The target was a HIT domain-containing protein from Clostridiaceae.

Target sequence: MSDCIFCNIVSGAFASATLYENDEFKVILDRFPANEGHVLILLKQHVPNIFELDPEVGGRLFTLAVQIAQVMKKTLGLEYMNVMQNNGSVAGQTVDHFHMHLIPRYENDGIQIAYKPIDLTDAQIETMRQKISSGIK

Starting nanobody, numbered sequentially along the chain: QVQLQESGGGLVQAGGSLRLSCAASGSIASADFVGWYRQAPGKQREFVAISKGDRAAYAGSVKGRFTISRDNAKNTVYLQMNSLEPEDTAVYYCNVNIGGKLYWGQGTQVTVSA

Predicted starting complex, target first:
Amino acid sequence: MSDCIFCNIVSGAFASATLYENDEFKVILDRFPANEGHVLILLKQHVPNIFELDPEVGGRLFTLAVQIAQVMKKTLGLEYMNVMQNNGSVAGQTVDHFHMHLIPRYENDGIQIAYKPIDLTDAQIETMRQKISSGIK
Amino acid sequence: QVQLQESGGGLVQAGGSLRLSCAASGSIASADFVGWYRQAPGKQREFVAISKGDRAAYAGSVKGRFTISRDNAKNTVYLQMNSLEPEDTAVYYCNVNIGGKLYWGQGTQVTVSA
Repeated sequence: MSDCIFCNIVSGAFASATLYENDEFKVILDRFPANEGHVLILLKQHVPNIFELDPEVGGRLFTLAVQIAQVMKKTLGLEYMNVMQNNGSVAGQTVDHFHMHLIPRYENDGIQIAYKPIDLTDAQIETMRQKISSGIK
Repeated sequence: QVQLQESGGGLVQAGGSLRLSCAASGSIASADFVGWYRQAPGKQREFVAISKGDRAAYAGSVKGRFTISRDNAKNTVYLQMNSLEPEDTAVYYCNVNIGGKLYWGQGTQVTVSA
């Protein structure tokens, strides 16, 4: 038995409201939802965040996320959704096991996901562009 | 490293109440969340209650009967269990998530007799 809640959920040691499961992923309802129908897509492997994620697994994950979102649109009649994945405590990650949120949104649902834009000069933007692109091969 | 120790379990008749305590060896003031799970013999461990910030959520089978709380000054998490039913019989485990790391207690047995 793992100390990680999500490892125990994906292994079946802990009960969950499971919507779908395959060899790599488990799709469940969040027990502390931001809104009705809040879904989590969990990796079965314990990978903590996007920085450790195999890009090919990430591709299959997003394929599943699209499929689940389209099912949610049809079954719940959704017009709006947030897809969120947080990496590290500062960014809002509270369980160190990679998981993606699919959060239904409704008009006047009271949820606030916003940030204040910062002002950057053209030179600051170009400096950052060069810095990041230098690592892309 | 945080160690957790549950207490307050025992044998109680249906309709009775128990208060479980979970003492932490270190501060829980910065915990992202605290919670309770339970496991009956031969069954999966299941969610009971979670507290995150000033909000709490409960499994449907215990909602209205159980209340999670904590006392940060005593580094203790509580579960008040009222109107207990035989189906509540299980080993109860607390957990605390601090800095992205999850800690579990060793469990305390609750037995509810008809």

All structures and binding changes described here were predicted by computation, not measured.

The first step combined D32->P in CDR1, R55->I in CDR2 and G100->P in CDR3. Binder D32 had rested on target T94 and R55 on target F32, while G100 only grazed target T94 and D96. Together the substitutions made predicted binding weaker. The variant could not be placed reliably on the target. The prolines may have constrained the loops, but no single change could be blamed.

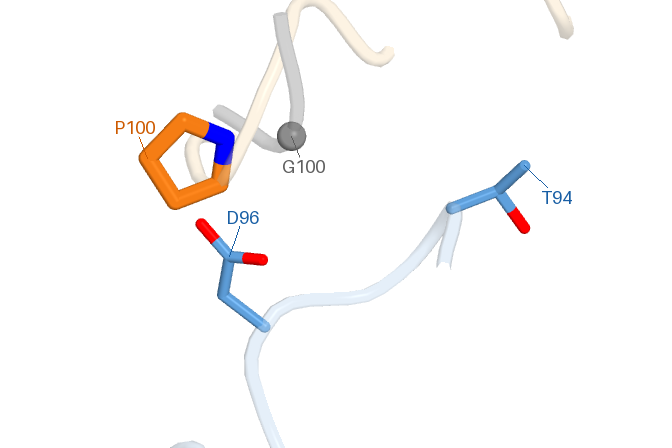
G100->P overlaid on the parent pose near target T94 and D96, with the old residue gray, the new one orange and the target blue. These views use one predicted model apiece and draw its polar contacts as dashes; the discussion ignores those that don't recur across predictions.

The next step made D32->L, R55->Q and A57->F. Binder D32 had touched target T94, and both CDR2 residues had lain against target F32. This variant was predicted to engage the target less strongly than the parent sequence, still the starting design. No dependable binding arrangement emerged. Phenylalanine may have crowded a space suited to alanine, though it was never tried alone.

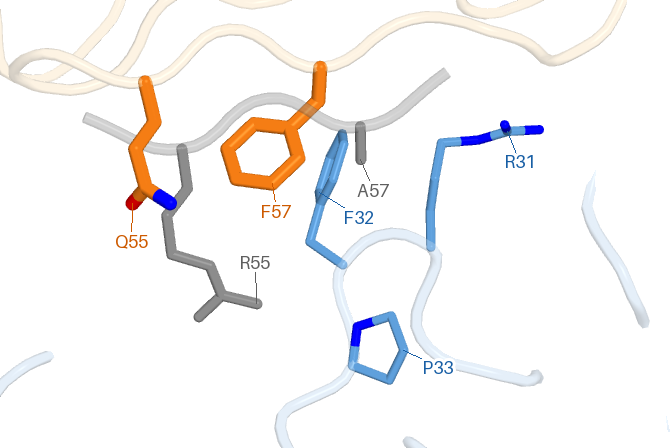
A57->F and R55->Q beside target R31, F32 and P33.

Then came F33->T, I50->M and K52->L. Binder F33, in CDR1, had contacted target I5 and V95, while I50 and K52, in CDR2, had flanked target F32. The computed verdict was that the set destabilized binding. The variant's position was uncertain, leaving no contacts to show which substitution mattered.

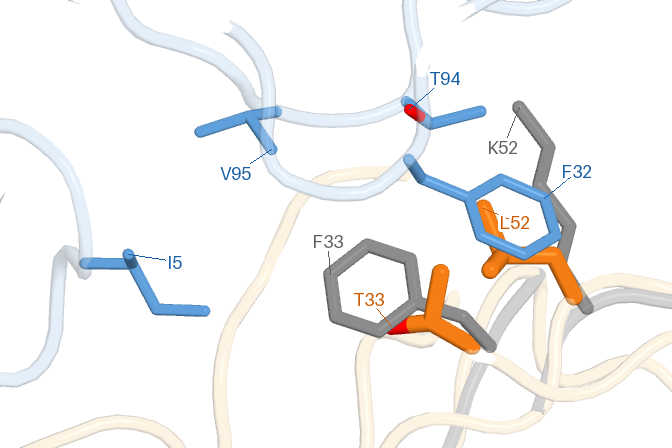
F33->T and K52->L overlaid on the parent pose near target I5, F32, T94 and V95.

K52->M was tried alone, replacing a lysine that lay against target F32. Its modelled binding was weaker than that of the parent sequence, with no trustworthy pose. Methionine keeps a long, flexible chain, so the lysine's charged tip may have been what was missed.

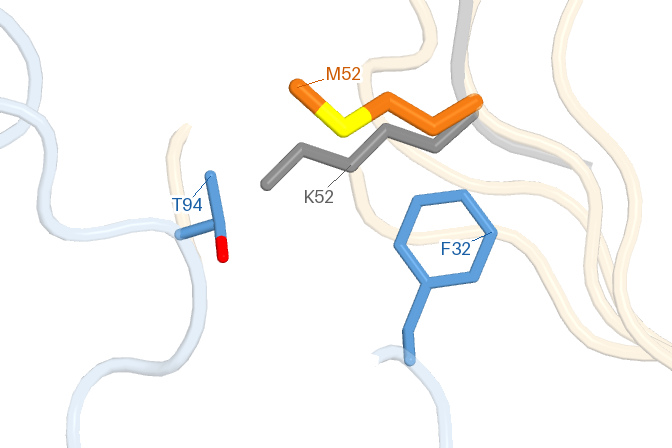
K52->M overlaid on the parent pose near target F32 and T94.

I50->L altered another binder residue touching target F32. Once it was made, the predicted interaction was about the same as before. Leucine kept that contact, as might be expected of a similarly sized hydrophobic residue. Binder R55 gained a hydrogen bond to the backbone of target P33, while framework Q44 lost touch with target A15. The parent sequence was retained.

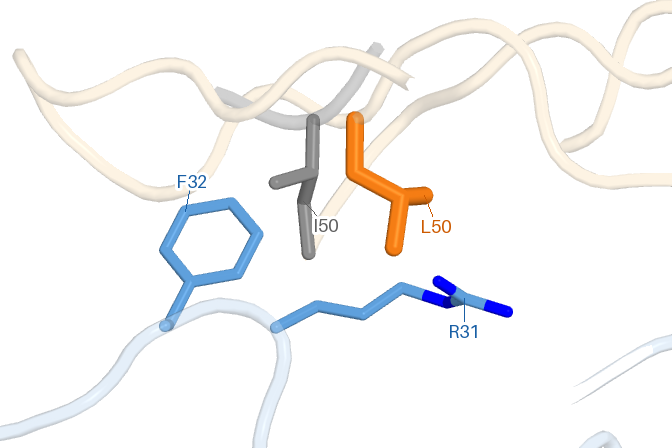
I50->L next to target R31 and F32.

R55->V shortened a CDR2 side chain that had leaned on target F32. It yielded a looser binder in the prediction, without a well-defined pose. Valine probably lacked the reach to cover the aromatic ring, and its side chain cannot form hydrogen bonds. Both earlier sets that replaced R55 had also lost ground.

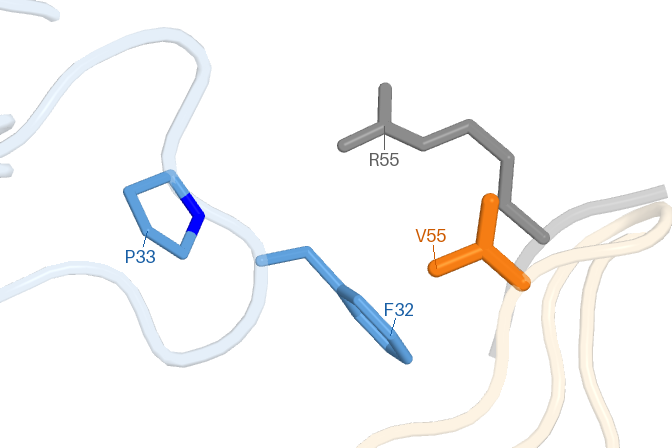
R55->V next to target F32 and P33.

In CDR3, N97->E replaced an asparagine that hydrogen-bonded to the backbone of target T94. This made predicted binding weaker, and the nanobody found no reliable placement. Glutamate lacks the amide's hydrogen-bond donor and may also have been repelled by target D96, close by in the same loop.

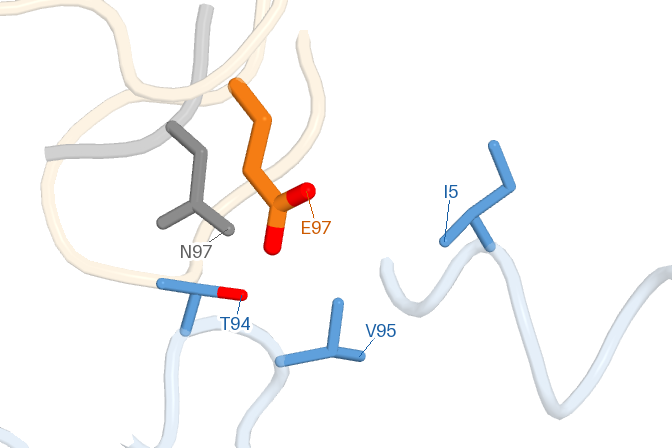
N97->E near target I5, T94 and V95.

The following step combined A56->K, N97->Q and G99->R. Binder A56, in CDR2, had only brushed target F32, N97 had bonded to the backbone of target T94, and G99, in CDR3, had made no lasting contact. The variant was predicted to engage the target more strongly and became the parent sequence. Q97 kept the backbone bond, consistent with an amide suiting that spot, while K56 remained marginal and R99 had no steady partner. Binder K52 gained a hydrogen bond to target T94, although D32 left that residue and F33 left target V95. The gain could not be assigned to any one substitution.

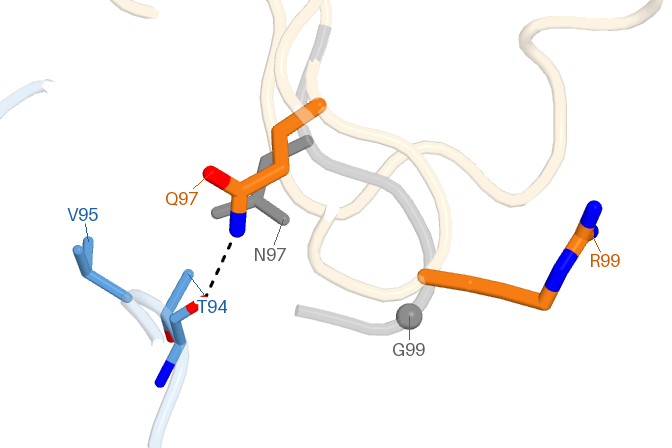
N97->Q and G99->R near target T94 and V95.

K52->M was tried on this new parent sequence, where the lysine both touched target F32 and hydrogen-bonded to target T94. It was computed to destabilize binding, and the pose became uncertain. Methionine could not replace that bond, but it had also fared poorly when the bond was absent, suggesting a broader need for lysine's charged end.

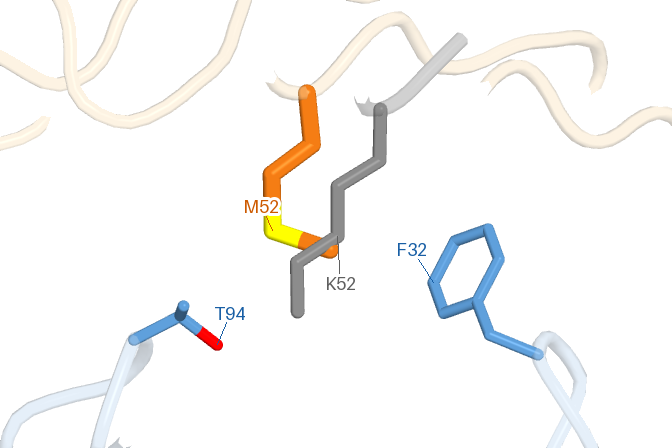
K52->M near target F32 and T94.

F33->V removed the CDR1 ring that had been resting on target I5 and T94. Modelled binding was far stronger than that of the parent sequence, and the substitution was carried forward. Valine itself made no steady contact, but the nanobody shifted. Binder Q97 now met target I5, and R99 lay on target S89 and hydrogen-bonded to the backbone of target Q93. Framework Q44 and R45 gave up contacts along target A13 to A15. The bulky ring had probably held CDR3 away from the target. The earlier threonine here was no fair comparison, since it came with two other changes in a different background.

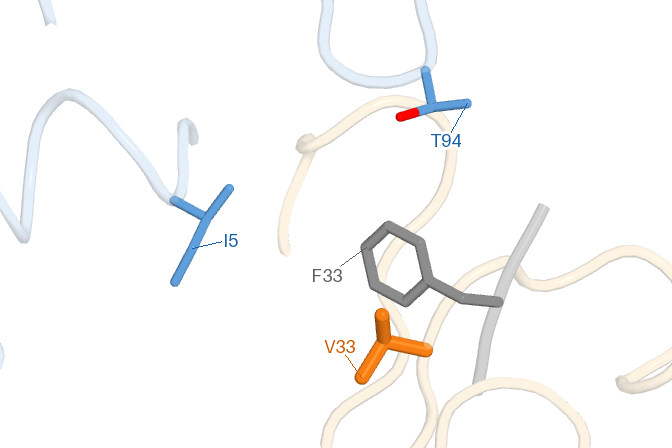
F33->V near target I5 and T94.

Three CDR3 substitutions came next: G100->S, K101->R and L102->K. Binder G100 and L102 had formed backbone-to-backbone hydrogen bonds with target I5 and D3, respectively. K101 had touched target D3, and L102 had nestled against target D3, C4, I5 and F14. Once these changes were made, the predicted interaction was severely undermined, and no credible pose remained. Putting a charge in leucine's largely hydrophobic niche was a plausible cause, as was losing the glycine.

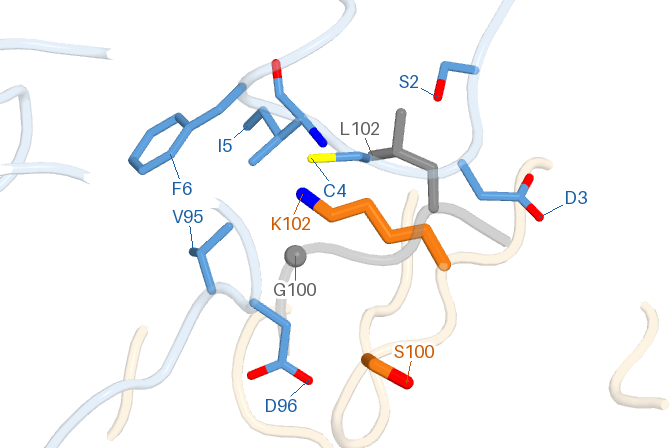
L102->K and G100->S along target S2 to F6, with V95 and D96 also drawn.

G100->E changed only the glycine whose backbone paired with target I5. It yielded a much looser binder in the prediction. The pose shifted and that pairing disappeared. Glutamate bonded to the backbone of target S89 but sat against the like-charged target D96. Binder R99 lost its hold on target S89 and Q93, and Q97 left target I5. Some framework contacts returned, but they apparently could not compensate for the disturbed CDR3.

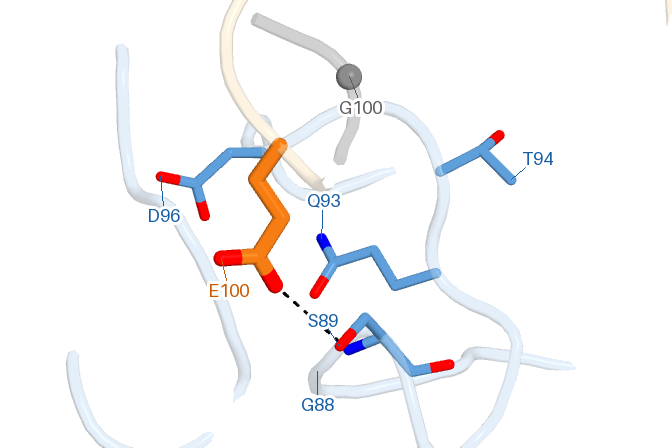
G100->E near target S89, Q93, T94 and D96, with the old binder overlaid on the new pose.

I50->L was revisited, with the isoleucine now touching both target R31 and F32. It made predicted binding stronger and was adopted into the parent sequence. Leucine contacted only target F32, so the contacts did not explain the gain. Its different branching may have suited the pose that followed F33->V, given that the same substitution had been neutral earlier.

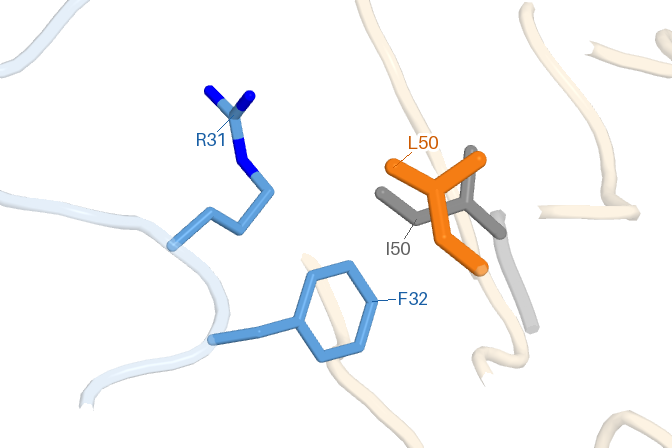
I50->L next to target R31 and F32.

G100->Y put an aromatic ring on the CDR3 residue that shared a backbone hydrogen bond with target I5. This variant was predicted to engage the target far less strongly than the parent sequence. Tyrosine spread over target S89 and Q93 to D96 and bonded to the S89 backbone. However, the I5 pairing was lost, along with binder R99's contacts to target S89 and Q93. Since an acidic and a neutral side chain had caused similar losses, the likely problem was a side chain competing for the arginine's space.

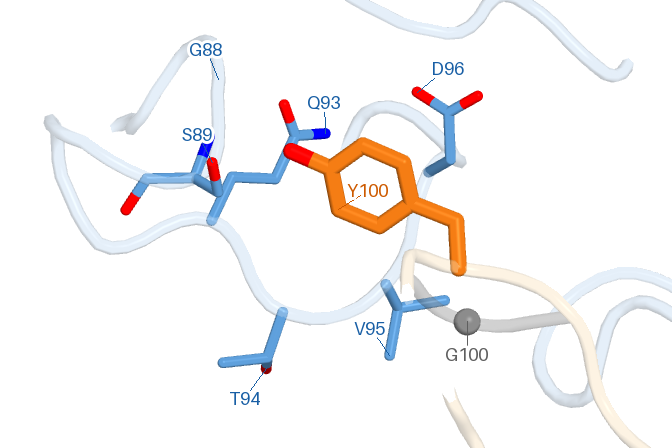
G100->Y near target S89 and Q93 to D96, with the old binder overlaid on the new pose.

R99->K kept the positive charge at this CDR3 position. The arginine had lain on target S89, T94 and D96, bonded to the Q93 backbone, and held D96 through both a salt bridge and a backbone-to-backbone hydrogen bond. The computed verdict was that lysine strongly destabilized binding. It merely skimmed target T94, and binder K101 and W104 lost contacts with target D3 and M1, respectively. Charge alone was apparently insufficient, probably because arginine's flat guanidinium group can pack and donate hydrogen bonds in several directions at once.

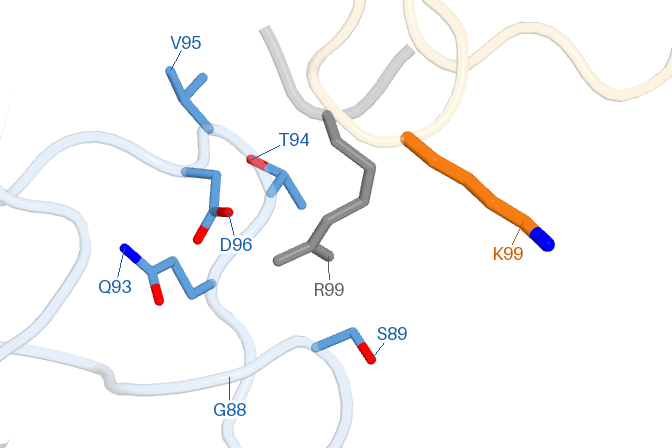
R99->K near target S89 and Q93 to D96.

The best design overall carried F33->V, I50->L, A56->K, N97->Q and G99->R. It was predicted to bind far better than the starting nanobody, with a confidently modelled interface.

Final sequence: QVQLQESGGGLVQAGGSLRLSCAASGSIASADVVGWYRQAPGKQREFVALSKGDRKAYAGSVKGRFTISRDNAKNTVYLQMNSLEPEDTAVYYCNVQIRGKLYWGQGTQVTVSA

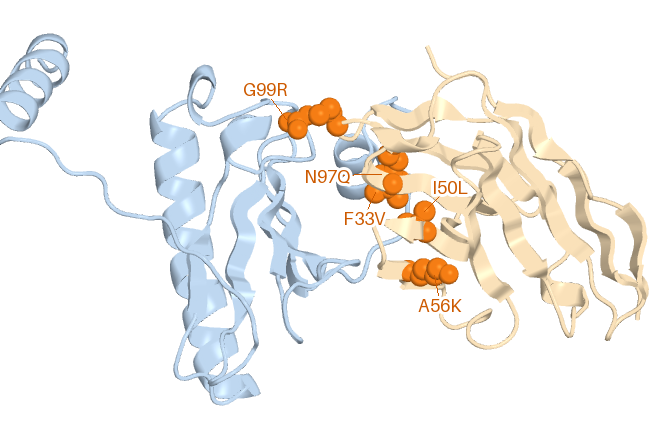
The final complex, with the target pale blue, the binder pale orange and the side chains that differ from the start as orange spheres.

For this target, the predictions favored a CDR3 that bridged the N-terminal segment and the loop around D96. That meant arginine at binder position 99 to grip target Q93 and D96, glycine at 100 to pair with the backbone of target I5, and a hydrophobic leucine at 102 against target C4, I5 and F14. A small valine at binder 33 appeared to make room for this arrangement, and an amide was preferred to an acid at 97.

On the other side of the interface, the predictions favored surrounding target F32 with binder L50, the long, basic K52 and R55, and a small A57. Framework Y37 and W104 lay against target F14, and F47 against target R31, though these were never varied. The changes to avoid were acidic or bulky side chains at binder 100, lysine at 99, methionine at 52 and valine at 55. Added contacts did not help predicted binding when they displaced those that anchored CDR3.